Q: The target is the thioredoxin-like protein Clot from Oryza sativa subsp. japonica: MTVEKVDATVADFDAHFDKLFAAGDDAEGKVKLLLFLADRDASSNQTWCPDCNVAEPVIYDRVEAAAKGKEKDVVLLRAYVGDKPTWRDPAHPWRADPRFRLTGVPTLIRWENGAAAARLGDDEAHLADKVDAVVNAAN

The starting binder is a nanobody: QLQLVESGGGLVQAGGSMRLSCAASGSIGGYNMGWHRQAPGKQRELVAAILYDSTDIDDSVKGRFTISRDNTKNTVYLQMNSLKVEDTAVYYCARLKESRPNGFYWGQGTQVTVSS

Predicted complex (target, then binder):
């Protein structure tokens, strides 16, 4: 089974989200994941947030394992919050957004039936067992 | 959640040396770790920080203090040499949470007193 990774910025997020996470797609057996991340530094291929840099390899490893073991397609929408000044603005659109109410990065959300079904914040997203629980949650 | 516990503080004569340790309850590899200090009547100030292989040492202690870490023991160290009376302070271990407002996790602090 496959993992489809799609990258979005604040500017194009809604277009990607609406296309990939349409209501009713849950019956097709796809696992839908949102991963909110700090932007990458062009010179180093790391994000400006050490928590993201620690969590990403763990998250991708567990997502790939789940795709193989579950025989289900996975959609992983990676949503970049912007550079550090953009993210630290309290008016950042995803902080107030009632779908997410984002408080930190990385944040991993399993999306089911038009809502967040499971969630890991920046203190947990690096823990492989926690990632497994989100990705493999019983429906 | 994350706990940081400092040790190694105490009374030392000027010119002496002391090593502070900070034991973390979880992994510290890949995180921005540091030492801050607060002298009586002063604001808490950065002393030294370490992220990956990079260190940042405050000018007032450069050449005298060294920060290091052992990721296998989840421990950060501050080696303090050529101590001066003005180094007297409570020393705090910290982890910076870069995506959070006021994003420090602090230890309880350890007192360092340098006598003349």
């Amino acid at each position: 089974m496959t993992v489809e990774k799609v990258d979005a910025t604040v500017a194009d997020f809604d277009a990607h989200f609406d296309k990939l996470f349409a209501a009713g797609d849950d019956a097709e057996g796809k696992v839908k994941l949102l991963l909110f991340l700090a932007d990458r530094d062009a010179s180093s291929n790391q994000t400006w947030c050490p928590d993201c840099n620690v969590a990403e390899p763990v998250i991708y490893d567990r997502v790939e394992a789940a795709a193989k073991g579950k025989e289900k397609d996975v959609v992983l929408l990676r949503a970049y919050v912007g550079d550090k000044p953009t993210w630290r603005d309290p008016a950042h659109p995803w902080r107030a957004d009632p779908r997410f109410r984002l408080t930190g990065v990385p944040t991993l959300i399993r999306w089911e039936n038009g809502a967040a079904a499971a969630r890991l914040g920046d203190d947990e997203a690096h823990l492989a067992d926690k990632v497994d629980a989100v990705v493999n949650a019983a429906n | 959640q994350l706990q940081l516990v400092e040790s190694g503080g105490g009374l030392v004569q000027a010119g002496g040396s002391m090593r502070l340790s900070c034991a973390a309850s979880g992994s510290i590899g890949g995180y921005n770790m540091g030492w801050h200090r607060q002298a009586p009547g002063k604001q808490r100030e950065l002393v030294a920080a370490i992220l990956y292989d990079s260190t940042d040492i405050d000018d007032s202690v450069k050449g005298r203090f060294t920060i290091s870490r052992d990721n296998t023991k989840n421990t950060v160290y501050l080696q303090m040499n050529s101590l001066k009376v003005e180094d007297t302070a409570v020393y705090y271990c910290a982890r910076l949470k870069e995506s959070r407002p006021n994003g420090f996790y602090w230890g309880q602090g350890t007192q360092v007193t340098v006598s003349s």

How does it sit?

A: All structures and outcomes here are computed, and none is measured. With each chain numbered sequentially, the binder's CDR3 lies against an acidic patch: R95, K97, R100 and Y105 between them engage target D51, D122 and D123. Binder E98 pairs with target K84, and binder S99 nestles among target W48, W87, G104 and V105. In CDR1, Y31 rests against target D51 and V54. In CDR2, L51 meets target P50, and Y52 meets target Q46 and N53.

Q: Each trial swaps binder residues in the best design so far, the parent sequence. What does Y52G do?

A: It is disfavored by the calculation. Glycine gives up the tyrosine's contact with target Q46 and hydrogen bond to N53. Neighboring binder L51 also leaves target P50, suggesting that the tyrosine helps position CDR2.

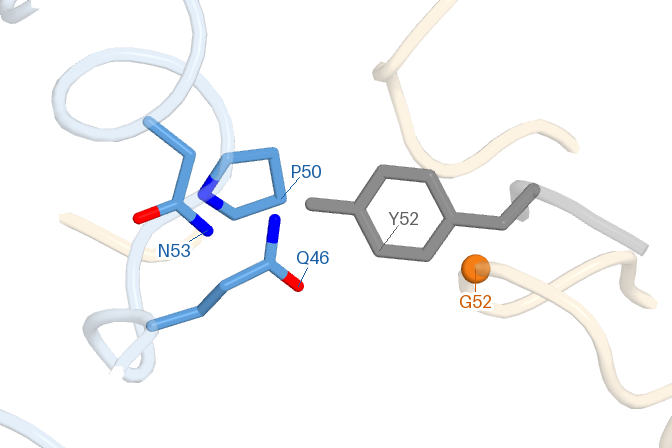
Y52G near target Q46, P50 and N53, with the old side chain gray, the new residue orange and target residues blue. Each close-up shows one of several predicted models, with close polar atoms joined by dashes; the description keeps to bonds found in a majority of the models.

Q: What about Y52G, D56S and K97F together?

A: The calculation strongly disfavors them. In the parent sequence, K97 forms salt bridges with the acidic patch, while binder D56 has no stable contact. The variant cannot be placed reliably, so no single swap can be blamed.

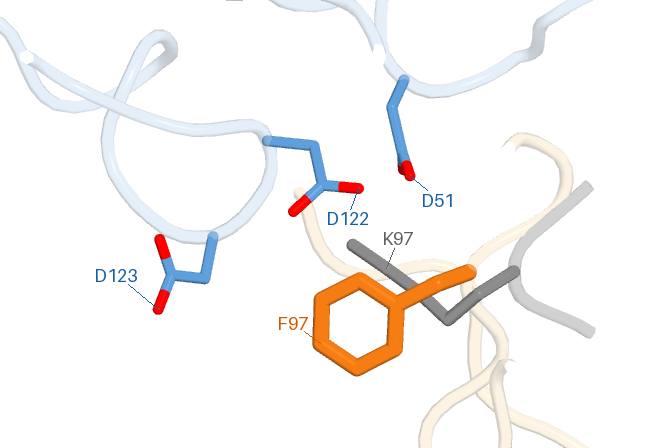
K97F with target D51, D122 and D123.

Q: And Y52F?

A: This swap is heavily disfavored. Phenylalanine keeps the ring but lacks the hydroxyl, the likely hydrogen-bonding partner of target N53. That loss may matter, but the pose is too uncertain to explain so large a drop.

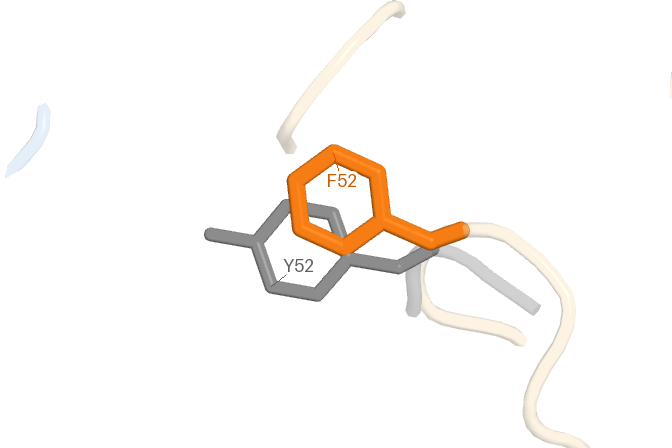
Y52F, with the parent binder overlaid on the new pose.

Q: How does R95N fare in the binder?

A: It is strongly disfavored by the calculation, and no dependable pose emerges. Short, neutral asparagine cannot replace the arginine's salt bridge to target D51, which probably anchors CDR3.

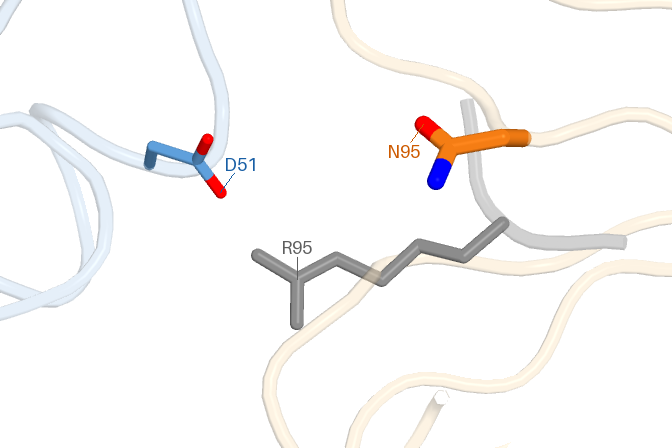
Binder R95N with target D51.

Q: What happens with Y31L, Y52Q and S99T?

A: The set is disfavored. The binder shifts: position 31 moves to target D123 and H126, and position 52 to target V54. Binder T99 hydrogen-bonds to target W87 but loses the serine's contacts with W48, G104 and V105. Its extra methyl may crowd that niche, though the trial does not isolate it.

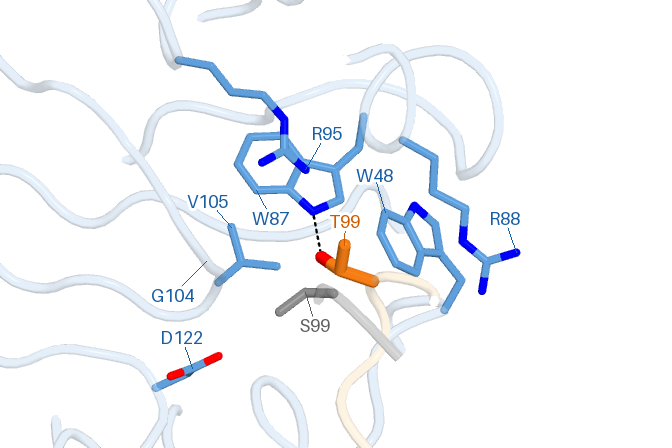
S99T among target W48, W87, G104 and V105.

Q: And G30F?

A: The calculation disfavors it by a wide margin. This CDR1 glycine only grazes target P50 and V54. A large ring might not fit or might distort the loop, but the variant's placement is unreliable.

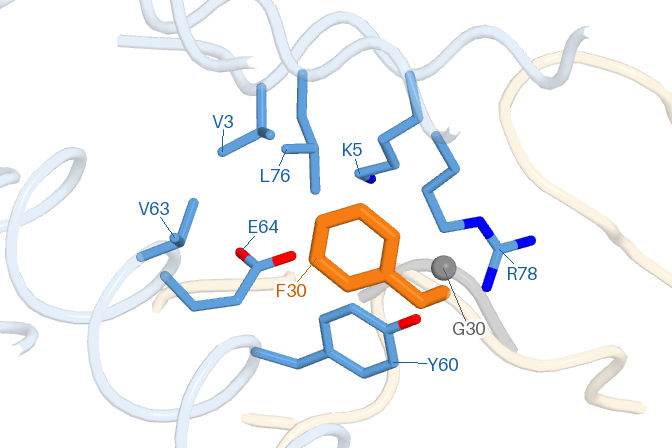
G30F near target Y60, V63 and L76, with the parent binder overlaid on the new pose.

Q: What does K97F do alone?

A: It is favored by the calculation and enters the parent sequence. The lysine's salt bridges give way to a ring lying against target D122 and D123. Binder E98 gains a backbone hydrogen bond to target D51 and closer contact with K84, while binder Y31 loses target D51. Covering this loop may be worth more than pairing its charges, since exposed salt bridges compete with water.

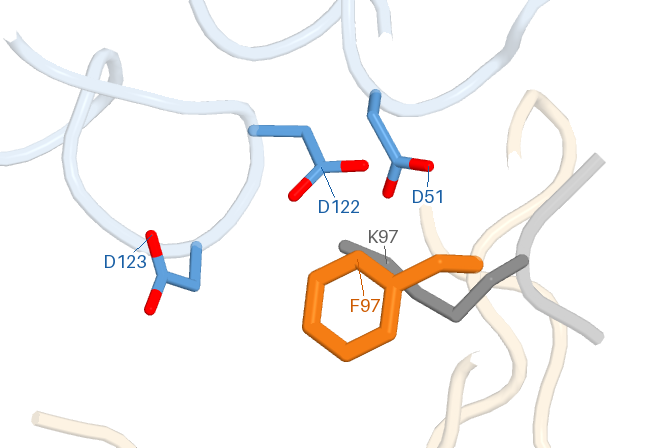
K97F beside target D51, D122 and D123.

Q: How about G30M?

A: This trial is strongly disfavored. Methionine reaches target V54, but binder Y31 loses that same residue, and binder E98 loses its contact with target W48 and hydrogen bond to D51. The added bulk seems to unseat other residues.

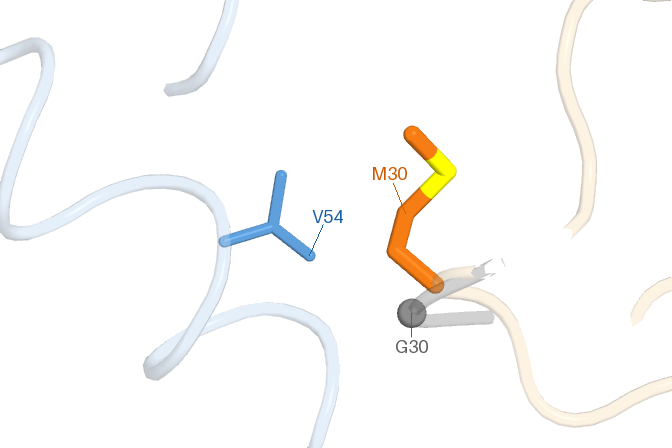
G30M with target V54.

Q: What comes of Y31L, N32L and L96I?

A: The calculation favors them, and all are carried forward. Their own contacts are faint. L31 only skims target H126, whereas the tyrosine hydrogen-bonded to it and touched target V54. L32 now brushes target P50, and I96 still grazes target D51. Elsewhere, binder L51 moves from target P50 to V54, joined by binder Y52. Binder E98 gains a salt bridge to target R88 while losing W48 and D51. The benefit may come from this reseating, with no single swap earning the credit.

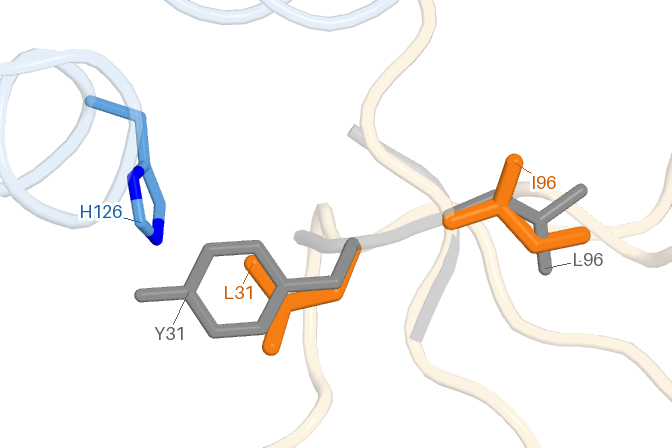
Y31L and L96I with target H126, the parent binder overlaid on the new pose.

Q: And S99N?

A: Asparagine is disfavored here. It keeps the serine's hydrogen bonds to target W87, V105 and D122, but trades target G104 for C49. Binder L51 and Y52 leave target V54, and binder E98 loses its salt bridge to target R88. The larger side chain probably nudges the binder aside.

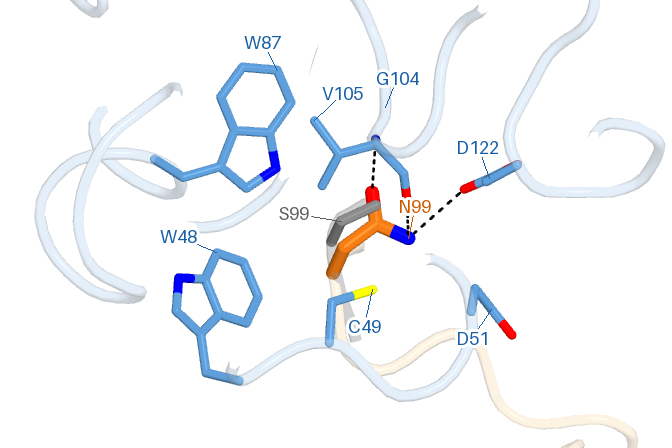
S99N among target W48, C49, W87, V105 and D122.

Q: What about G30V, R95K and S99M?

A: Together they are sharply disfavored by the calculation. They enlarge two small residues and alter the partner of target D51, but without a trustworthy pose their effects cannot be separated.

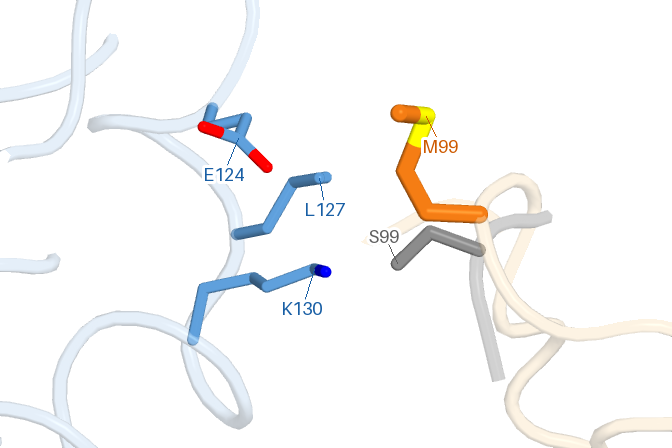
S99M near target E124, L127 and K130, with the parent binder overlaid on the new pose.

Q: What does G29H do?

A: It is slightly favored and joins the parent sequence. Like glycine, this CDR1 histidine only brushes target H126, so the contacts do not explain the small gain.

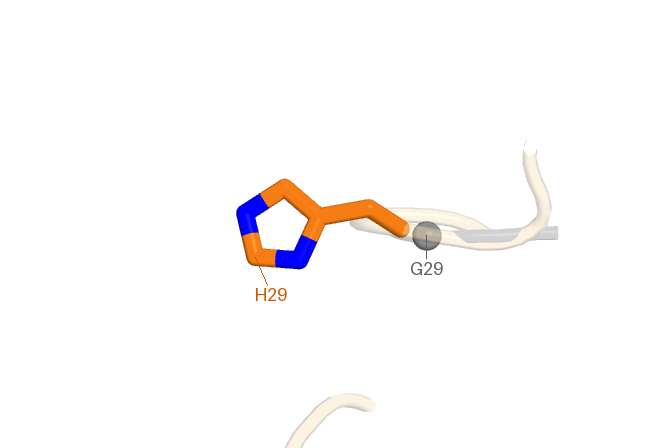
G29H in the binder.

Q: And Y52D?

A: The calculation disfavors it. Aspartate makes no lasting contact where tyrosine leaned on target V54, and binder L51 slips back to target P50. A short, charged side chain is presumably a poor partner for valine.

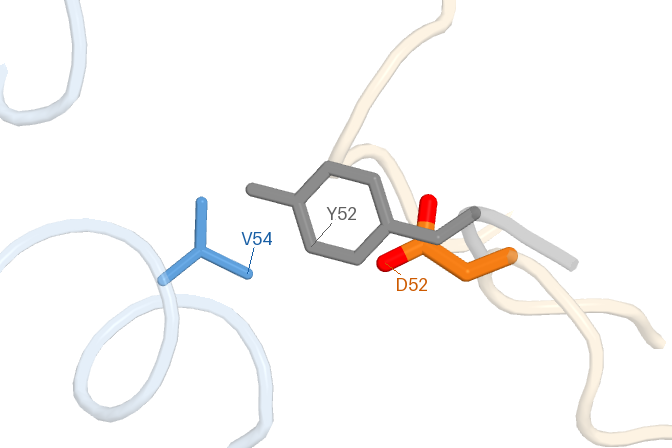
Y52D with target V54.

Q: How do F97K, E98L and P101A fare?

A: They are strongly disfavored, and the resulting pose is doubtful. Leucine cannot make the glutamate's salt bridges to target K84 and R88, a plausible cost. However, the ring at 97 also goes, as does a proline that lightly touches target R95 and T103 and may stiffen CDR3.

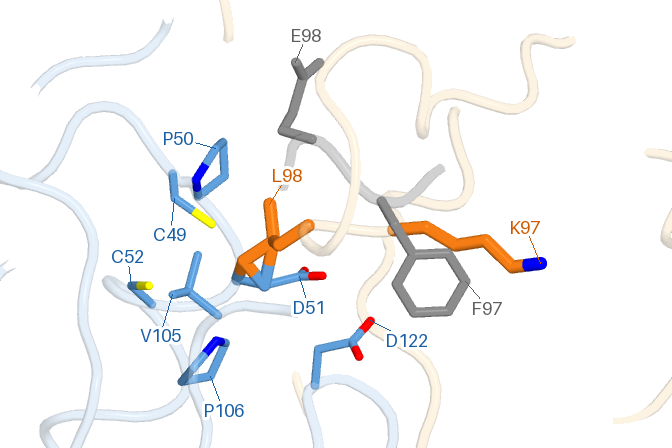
E98L and F97K with target P50, D51, V105 and D122.

Q: What about H29I, Y52T and D56S?

A: This combination is disfavored by the calculation. Binder T52 and L51 lose target V54, and binder L31 loses target H126. Binder R95 drops its hydrogen bond to the backbone of target D122. The new I29 merely grazes target V54, and position 56 still has no stable contact.

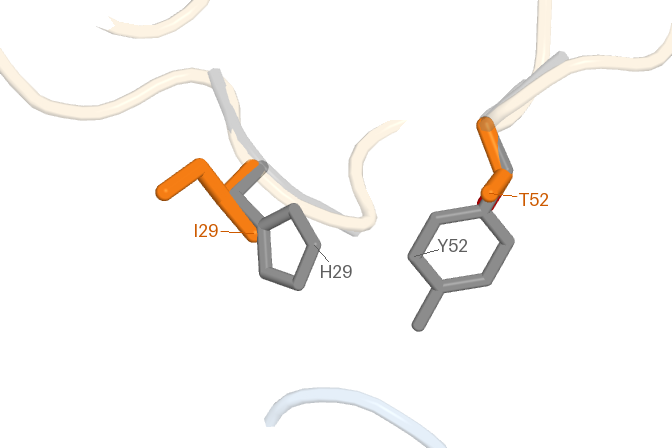
H29I and Y52T, with the parent binder overlaid on the new pose.

Q: And H29F, Y52T and I57Y?

A: The calculation is about neutral, so the parent sequence stays. Binder F29 brushes target V54, while T52 and Y57 make no sustained contact. The gains and losses match the previous trial's, so contacts do not explain the different outcome.

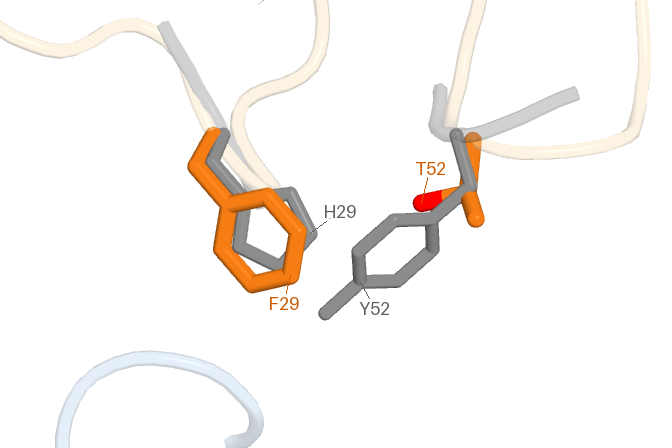
H29F and Y52T, with the parent binder overlaid on the new pose.

Q: What does F97K do alone?

A: Lysine is disfavored by the calculation. It restores salt bridges to target D122 and D123, but binder S99 loses its contact with target G104 and hydrogen bond to D122. Despite some new contacts elsewhere, the ring appears to seat CDR3 better.

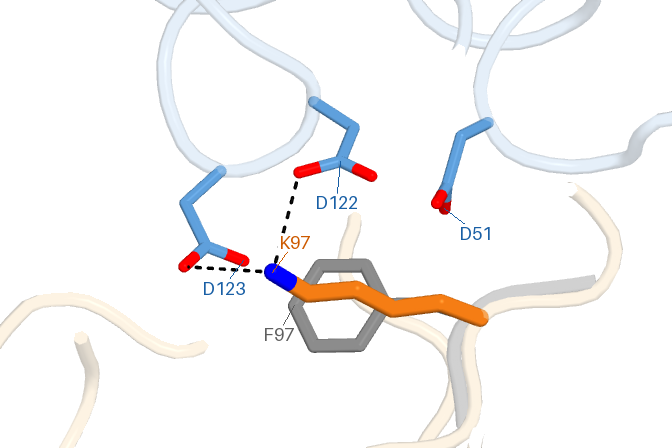
F97K with target D51, D122 and D123.

Q: And L32I, Y52G and I57Y?

A: The calculation heavily disfavors this set. Binder I32 settles against target P50 and Y57 has no stable contact, while binder G52 and L51 lose target V54. Binder Q1 and S27 gain backbone hydrogen bonds to target E124 and H126, respectively. Y52G probably contributes to the drop, given its earlier result alone.

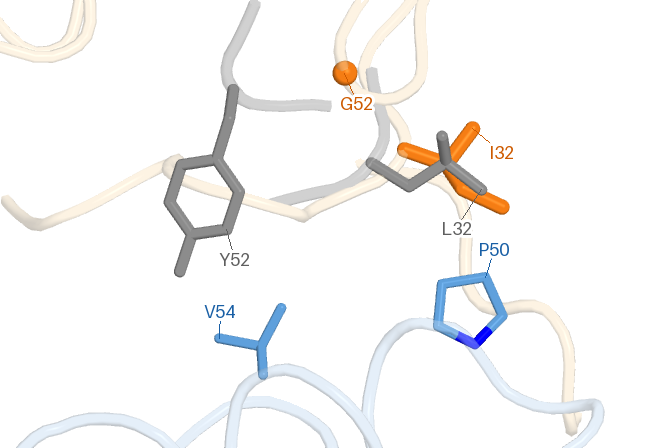
L32I and Y52G with target P50 and V54.

Q: Which design comes out best overall?

A: The one carrying G29H, Y31L, N32L, L96I and K97F, which is strongly favored over the start and has a confidently predicted interface: QLQLVESGGGLVQAGGSMRLSCAASGSIHGLLMGWHRQAPGKQRELVAAILYDSTDIDDSVKGRFTISRDNTKNTVYLQMNSLKVEDTAVYYCARIFESRPNGFYWGQGTQVTVSS

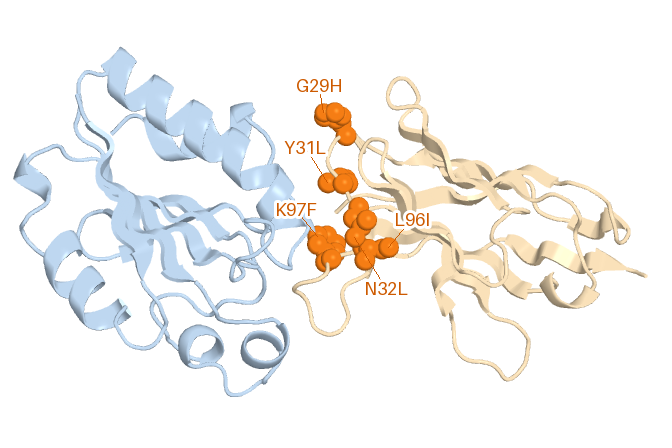
The final complex, with the target pale blue, the binder pale orange and side chains that differ from the start as orange spheres.

Q: What does this target want from a binder?

A: The predictions favor an interface carried by CDR3. They point to arginine at 95 for target D51, phenylalanine at 97 against target D122 and D123, and a small, hydrogen-bonding serine at 99 beside target W48 and V105. Glutamate at 98 complements target K84 and R88, though it is never swapped alone. Binder R100 and Y105 add polar contacts to the acidic patch but are never varied.

Outside CDR3, the predictions favor glycine at 30, with binder L51 and Y52 against target V54, although one combination tolerates threonine at 52. They discourage bulk at 30 or 99, glycine, aspartate or phenylalanine at 52, asparagine at 95, and lysine at 97, however well its charge seems to match the target.